# Substitutions in a minibinder against a Delphacidae lipocalin-domain protein

The target is a lipocalin/cytosolic fatty-acid binding domain-containing protein from Delphacidae, or possibly one domain of it.

Target sequence: MKKTGETIAIAWLILFMAYSCHGHFFFGNCPYLEPVDDFNLTSLEGTWYEIESTGSFIESSVTRCNTPMFSLTGGKNFEFIYTRKIWTSPILISTSGSGRQIKEGRLQLTYRMPVFNVQRVPFIILDYQPNDYILAWSCTQLPFINIQRGWILSSKRSMKNETLDDLYDVIEEKGLSRRYFVTIVQDDCDQN

Starting minibinder: MTEEERQAEIEKKNAELQEAAAQIEELSMKIALNGSDDETNEKLRKTVKKYQKLLDELADLRR

Co-folded model of the target and the binder:
């Protein structure tokens, strides 16, 4: 028989995971990564497909067809909807919010609902090719630790191995590790 | 190692990773609400190290 405290803790962990507690924990301060200095916000607009990401301690095993969509709302502002499917069911999860271009490839996202007590996070464009791909990164600073997440987004549900290999080189050049990037399944996304 | 054994090990380490992540969140929240102390800081440091080791082991198993 589970105790009330254990049931509450399990439920809280499920909610934490369902709110896309993306990224991995690191000790210390967020590193500084230089964003691209020529990012045109119009290159963000539309539907993108998450080909790979650093994932989370759970997300890569429970979600598929991860699909961020960005809509410009005027000036340097936009809205986003990030939709995912639960791996074993037809259930869709959506996370939404607004965003703003602070300077060049440095963007900021504001979630409609907080994730891990964090509502506003950086969204740093490290590399991109219009209508082709976006390599993005985020680091959230907490006391003594940080949470880092990376995304490889594509305009199509697949990406050439050559392009992926080039992006892995960029990831390593920036001081990130490609080995933490995991494949997000983009097959059969319209069936459920 | 067989594929069945590999998948079982991945599942085990994912569970351990989730446990470590939950503890990191709890400790981080405790620091945010109550301030830090040496005992909590040391537990956090050790748990993050465990988390990162599990992450590296999982990366090896997936490759």
């Amino acid at each position: 028989m589970k105790k009330t405290g254990e049931t509450i803790a399990i439920a809280w962990l499920i909610l934490f995971m369902a709110y896309s507690c993306h990224g991995h924990f690191f000790f210390g301060n967020c590193p500084y990564l230089e964003p691209v200095d020529d990012f045109n916000l119009t290159s963000l607009e539309g539907t993108w497909y998450e080909i790979e990401s650093t994932g989370s301690f759970i997300e890569s095993s429970v979600t598929r067809c991860n699909t961020p969509m960005f809509s410009l709302t005027g000036g340097k502002n936009f809205e986003f909807i990030y939709t995912r499917k639960i791996w074993t069911s037809p259930i869709l999860i959506s996370t939404s919010g607004s965003g703003r271009q602070i300077k060049e490839g440095r963007l900021q996202l504001t979630y409609r609902m907080p994730v891990f007590n964090v509502q506003r996070v950086p969204f740093i464009i490290l590399d991109y090719q219009p209508n082709d791909y976006i390599l993005a990164w985020s680091c959230t600073q907490l006391p003594f630790i940080n949470i880092q997440r990376g995304w490889i987004l594509s305009s199509k549900r697949s990406m050439k191995n050559e392009t992926l290999d080039d992006l892995y080189d960029v990831i390593e050049e920036k001081g990130l590790s490609r080995r933490y990037f995991v494949t997000i399944v983009q097959d059969d996304c319209d069936q459920n | 190692m067989t594929e069945e054994e590999r998948q079982a090990e991945i599942e085990k380490k994912n569970a351990e990773l989730q446990e470590a992540a939950a503890q990191i969140e709890e400790l981080s929240m405790k620091i945010a609400l109550n301030g830090s102390d040496d005992e909590t800081n040391e537990k956090l440091r050790k748990t993050v190290k465990k988390y990162q080791k599990l992450l590296d082991e999982l990366a090896d198993l997936r490759r």

Every structure and change in binding described here is a computed prediction, not a measurement.

## The binder's helices and the target's strands

Q: In the starting design, our running best, binder I31 rests on target P143 and F144, V48 on target F26 and F27, and A59 on target R179, which binder R63 only grazes. Does I31Q/V48A/A59V/R63K bring a predicted gain in affinity?

A: No, predicted affinity falls. V59 adds target Y180, but Q31 loses F144, A48 loses F26, and K63 makes no lasting contact. Binder Q52 also loses its hydrogen bond to the target F25 backbone. Smaller or more polar side chains probably cover these aromatic rings less well.

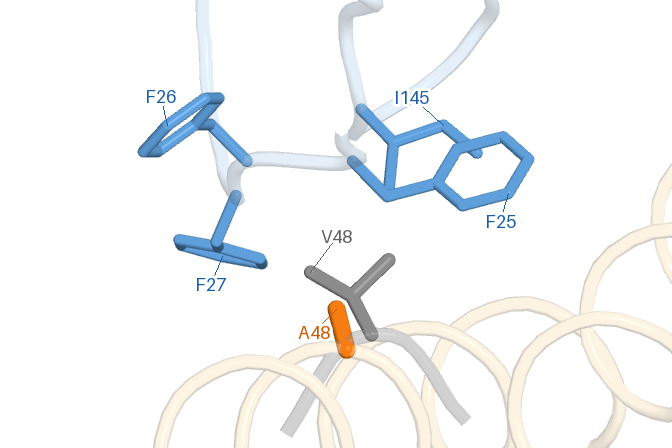
V48A beside target F25, F26, F27 and I145, with the old side chain gray, the new one orange and the target's residues blue. In every panel, a dashed line is a polar contact in that particular model; the text goes by what most predictions agree on, which may be fewer bonds.

Q: Binder I24, in helix 1, lies against target F25, while D56, in helix 2, hydrogen-bonds to target R179 and Y180. Is I24Y/D56H predicted to weaken the interaction?

A: Yes, greatly, and the mutant has no reliable modelled position on the target. Tyrosine may be too bulky at 24, and histidine gives up a negative charge near R179.

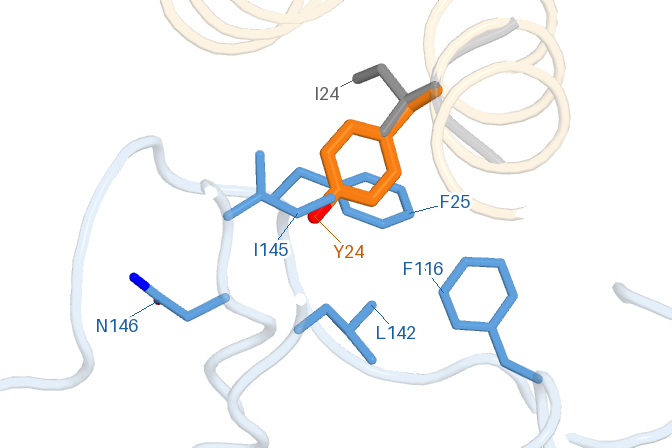
I24Y laid onto the earlier design's pose, near target F25, F116, L142 and I145.

Q: Binder S28 just brushes target L142 and I145, and L55 sits on target H24 and Y180. I'm deciding whether to order S28W/L55I. Is it predicted to bind better or worse than the running best?

A: Worse; predicted binding drops. W28 contacts target I10, L142, P143 and I145 and hydrogen-bonds to the P143 backbone, but I55 loses H24. Target Y180 trades its hydrogen bond with binder D56 for one with Q52. The large ring or the altered branching at 55 may disturb the overall fit.

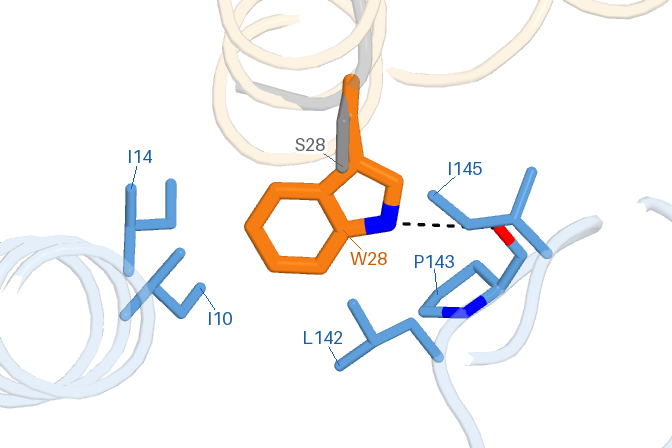
S28W near target I10, L142, P143 and I145, with the old binder laid onto the new pose.

Q: Binder I24 and R45 contact target F25 and F27 respectively, while L17 skims target F57 and R63 skims target R179. Would L17Q/I24Y/R45P/R63K be expected to raise or lower binding?

A: Lower it sharply, most likely, and no dependable complex emerges. Tyrosine at 24 is again a suspect, as is proline, which lacks the backbone NH that helix 2 needs.

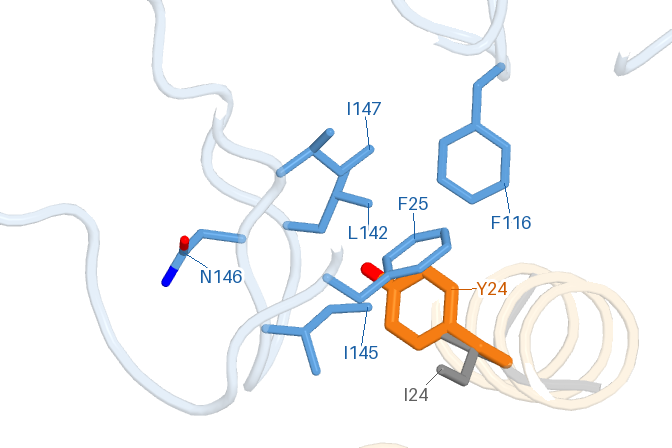
I24Y laid onto the earlier design's pose, near target F25, F116, I145 and I147.

Q: Binder E25 touches target F116, and Q52 hydrogen-bonds to the target F25 backbone while leaning on F26. Binder A59 and, faintly, R63 meet target R179. Would E25D/Q52D/A59E/R63A be a predicted step backward?

A: Yes, predicted binding worsens greatly, and the binder's placement becomes uncertain. Aspartate is shorter than glutamine and cannot donate a side-chain hydrogen bond, so it may fail to hold the target's strand.

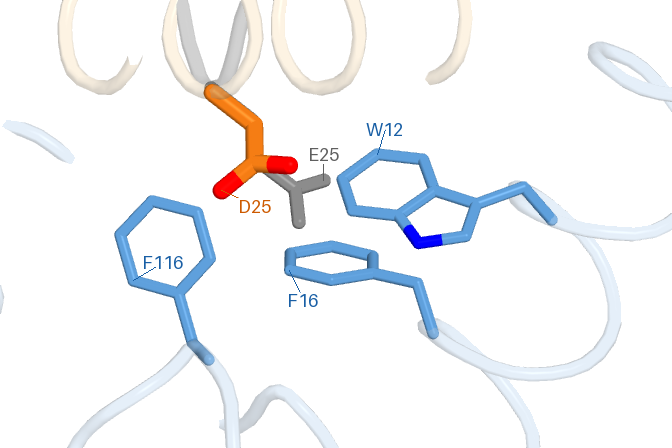
E25D laid onto the earlier design's pose, near target W12, F16 and F116.

## Around target H24, F25 and Y180

Q: Binder A22 has no regular target partner, whereas Q52 engages target F25 and F26. Tighter or looser predicted binding after A22M/Q52W?

A: Much looser. M22 stays clear of the target. W52 keeps the backbone hydrogen bond and spreads over target H24, F25, F26 and Y180, while binder R62 leaves target V182. These contacts do not explain so large a fall.

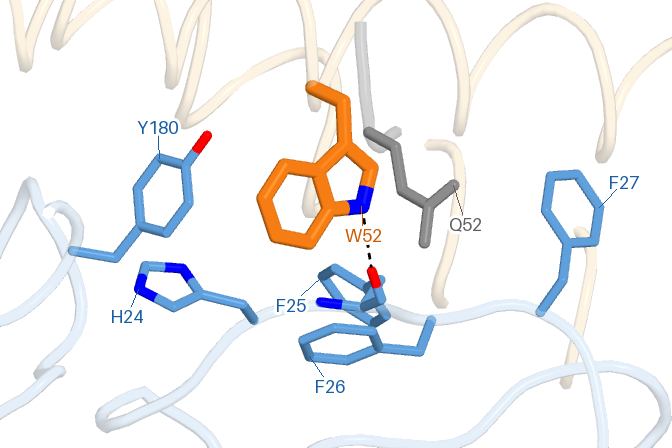
Q52W among target H24, F25, F26, F27 and Y180.

Q: Binder I31 covers target P143 and F144, and L55 covers target H24 and Y180. Is I31W/L55Q a predicted gain in affinity?

A: No, predicted affinity drops steeply, with no trustworthy binding position. Tryptophan may crowd the P143 loop, and glutamine may be too polar to replace leucine against the rings.

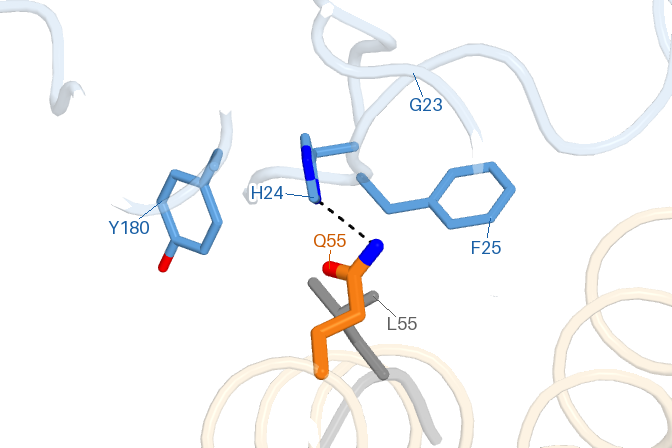
L55Q beside target G23, H24, F25 and Y180.

Q: Binder A21 lightly touches target F25, whose backbone hydrogen-bonds to binder Q52. Is A21I/Q52E expected to weaken the interaction?

A: Yes, severely, and the modelled arrangement is unreliable. Glutamate has glutamine's length but no amide donor, and it brings charge to an aromatic patch. Isoleucine could also be too large at 21.

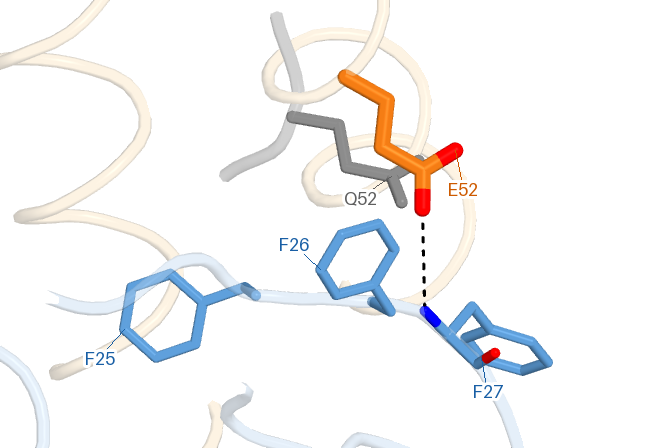
Q52E beside target F25, F26 and F27.

## Along helix 1 and across to target R179

Q: Binder N14 grazes target F57, and I31 lies on target P143 and F144. If I order N14I/I31L, should I expect better or worse binding than the running best?

A: Worse; modelled binding declines. I14 settles against F57, but L31 keeps only F144. Binder Q18, E25 and S28 pick up target F57, L13 and W12 respectively, suggesting a rearranged interface. Isoleucine's shape at 31 may matter as much as its hydrophobicity.

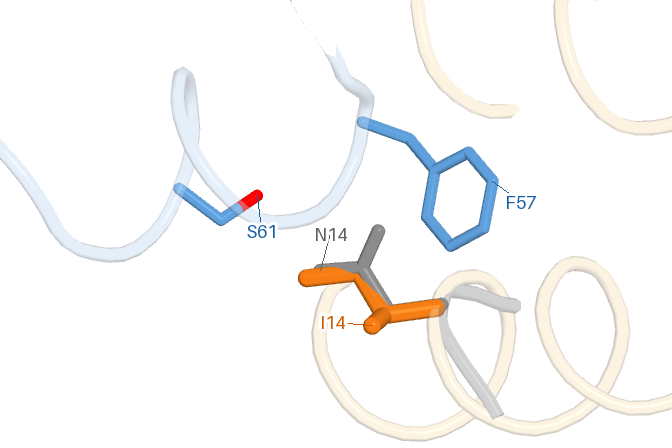
N14I near target F57 and S61, with the old binder laid onto the new pose.

Q: Binder E25 rests on target F116, and D60 forms a salt bridge with target R179. Would E25F/D60E be expected to raise or lower binding?

A: Lower it a great deal, most likely. The binder's new F25 contacts target L13 instead of F116, and E60 finds no consistent partner. Losing the salt bridge plausibly contributes: the charge is the same, but the longer side chain may misplace it.

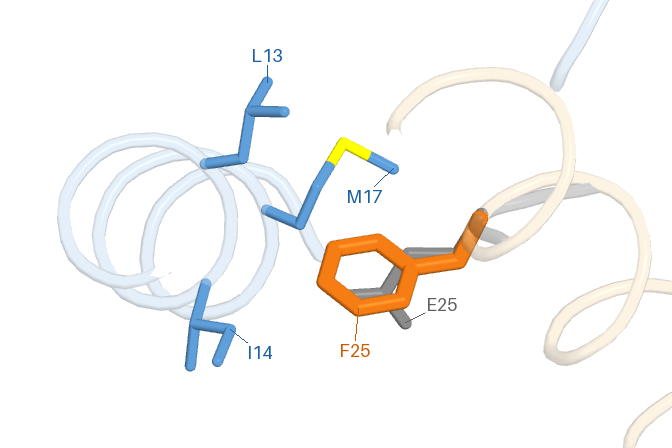
E25F near target L13, I14 and M17, with the old binder laid onto the new pose.

Q: In helix 2, binder V48 contacts target F26 and F27, Y51 lies on target H24 and F25 and hydrogen-bonds to H24, and L55 contacts target H24 and Y180. Binder L17 brushes target F57. Would L17T/V48Y/Y51P/L55M be a step backward in the predictions?

A: Yes, a large one, leaving no credible complex. Proline at 51 is a likely contributor, since it removes the ring and its hydrogen bond and may kink the helix.

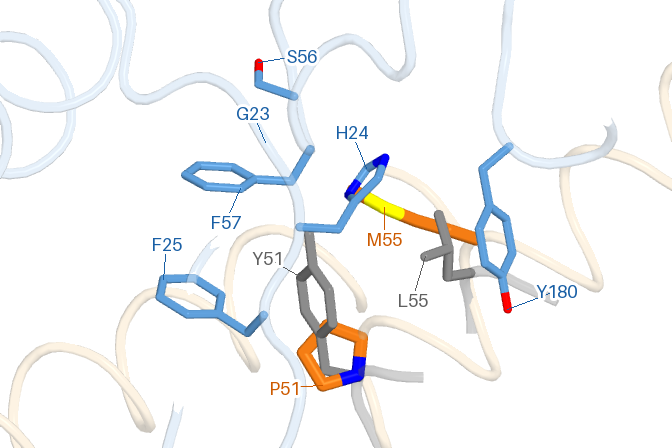
L55M and Y51P laid onto the earlier design's pose, near target H24, F25, F57 and Y180.

Q: Binder A21 skims target F25, I31 meets target P143 and F144, L44 meets target I145, and L55 meets target H24 and Y180. Tighter or looser predicted binding after A21P/I31A/L44I/L55M?

A: Far looser, with the binder's position unresolved. Proline may distort helix 1, and alanine leaves little to cover the P143 loop. The milder substitutions cannot be judged in this company.

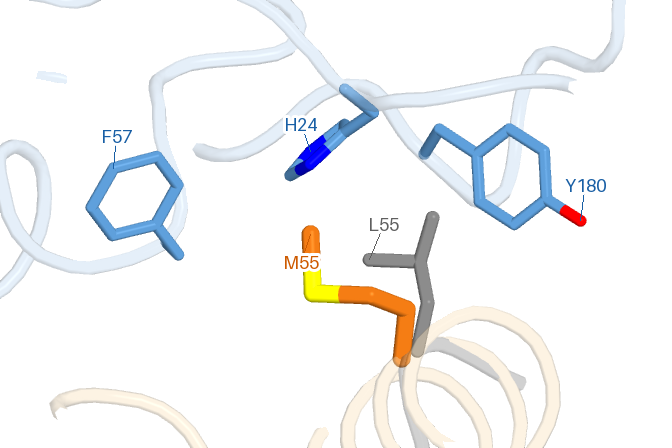
L55M laid onto the earlier design's pose, near target H24, F57 and Y180.

Q: Binder I24 sits against target F25, and D60 pairs with target R179. Is I24F/D60Q predicted to gain affinity?

A: No, predicted affinity is greatly reduced, and no convincing complex forms. Glutamine cannot make the salt bridge. Phenylalanine lacks tyrosine's hydroxyl, so any shared problem at 24 is probably the ring's bulk.

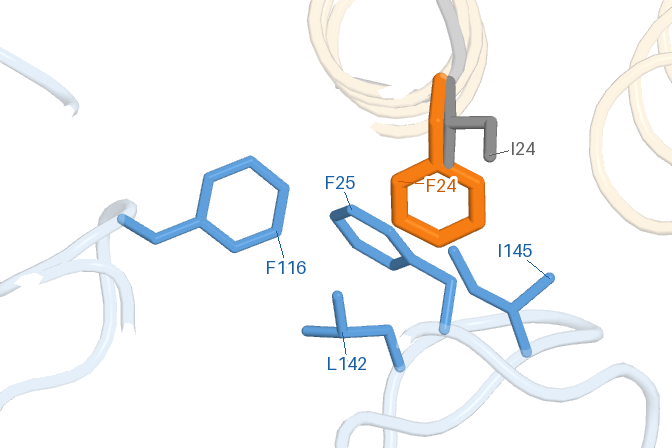
I24F laid onto the earlier design's pose, near target F25, F116, L142 and I145.

## Near target F57 and the P143 loop

Q: Neither E11 nor A32, both in binder helix 1, keeps a contact with the target. Is E11F/A32R predicted to weaken the interaction?

A: No, the predicted interaction tightens, and this mutant becomes the running best. R32 hydrogen-bonds to the target F116 backbone and lies along L142 and P143, while binder Q18 gains target F16. Arginine's reach and polar tip probably help. F11 stays off the target, though an indirect effect is possible.

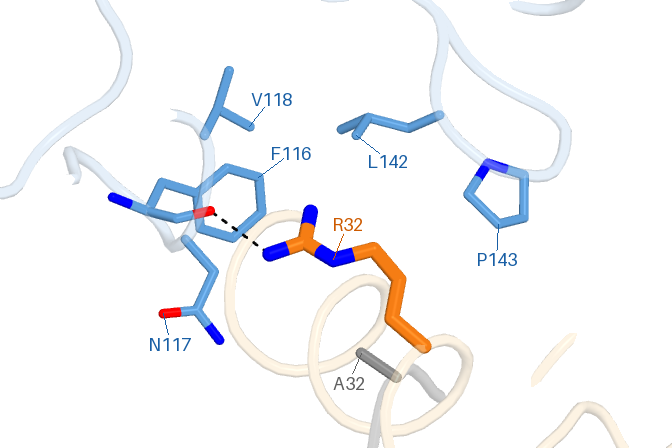
A32R beside target F116, N117, V118, L142 and P143.

Q: Binder R62 now contacts target F57 and V182 and hydrogen-bonds to the R179 backbone. Binder L44 touches target I145, Q52 holds target F25 and F26, and I10 has no partner. I'm considering ordering I10V/L44R/Q52Y/R62M. Is predicted binding better or worse than the running best?

A: Much worse, and the binder cannot be placed reliably. Arginine puts charge on a hydrophobic patch, methionine cannot reproduce R62's side-chain hydrogen bonding, and tyrosine may fit poorly at 52. The mutant is set aside.

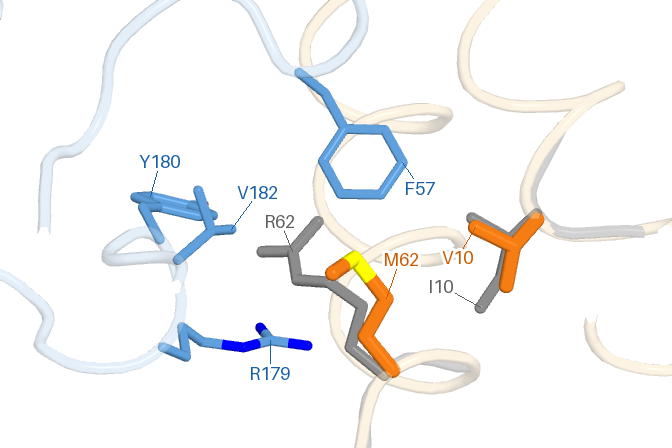
R62M and I10V laid onto the earlier design's pose, with target F57, R179, Y180 and V182.

Q: Binder Q18 leans on target F16, and I31 on target P143 and F144. Would Q18M/I31M be expected to raise or lower binding?

A: Lower it substantially, most likely, so the running best stands. M18 reaches target W12, F16, F57 and I58, but M31 loses P143, and binder R32 slips off L142 and P143. A poorer fit on that loop may outweigh the added hydrophobic contact.

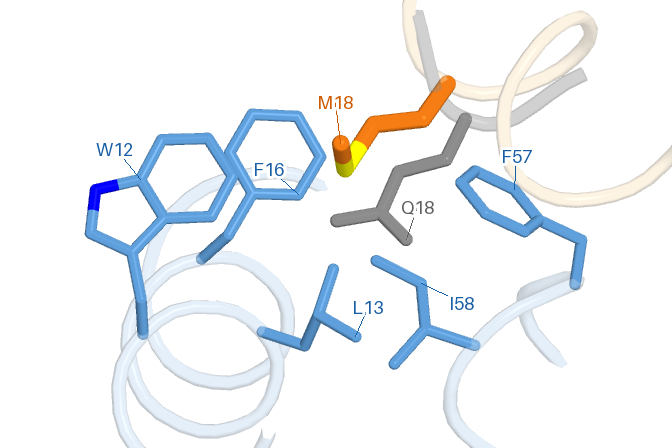
Q18M among target W12, L13, F16, F57 and I58.

Q: In the running best, binder N14 contacts target F57 and I58, A15 has no partner, A21 touches target F25, and S28 grazes target F116, L142 and I145. Would N14D/A15I/A21G/S28I be a predicted step backward?

A: No, a predicted step forward, and it becomes the running best. D14 keeps its contacts and adds a hydrogen bond to the target I58 backbone. I28 nestles against target L142, P143 and I145, while I15 and G21 only brush target I58 and F25. Binder V48 gains target I145, though E25 leaves F116 and R32 leaves L142 and P143. The new hydrogen bond and a compact hydrophobe at 28 are plausible causes, but neither is tested alone.

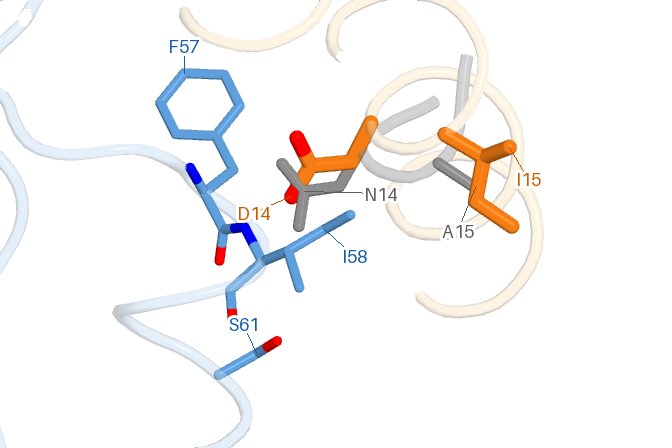
N14D and A15I beside target F57, I58 and S61.

## The whole interface

The best design overall carries E11F/N14D/A15I/A21G/S28I/A32R. It is predicted to bind far better than the starting design, with a confidently modelled interface.

Final minibinder: MTEEERQAEIFKKDIELQEAGAQIEELIMKIRLNGSDDETNEKLRKTVKKYQKLLDELADLRR

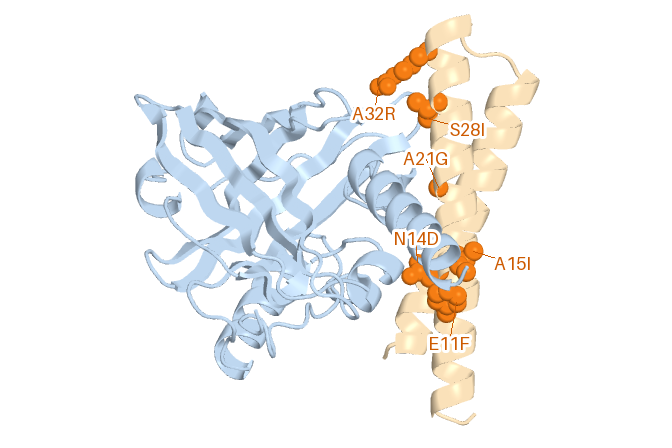
The final complex, with the target pale blue, the binder pale orange and side chains that differ from the start as orange spheres.

The predictions favor a binder that covers the target's H24–F27 strand and L142–I145 patch with well-fitted side chains. That means aliphatic residues at binder 24, 28, 31, 44, 48 and 55, with tyrosine at 51 and glutamine at 52 supplying hydrogen bonds. Isoleucine looks especially suitable at 31, where every replacement appears in a mutant with weaker predicted binding.

At the edges, they favor aspartates at binder 56 and 60 for target R179 and Y180, arginine at 62 near target F57 and V182, and aspartate at 14 for the target I58 backbone. Arginine at 32 accompanies a predicted gain, although it is not among the final design's main contacts.

They disfavor aromatic rings at binder 24, acids or large rings at 52, tryptophan at 28, replacing D60, and proline within either helix. Extra contact alone does not ensure better predicted binding. Every mutant combines substitutions, so each of these preferences remains an inference.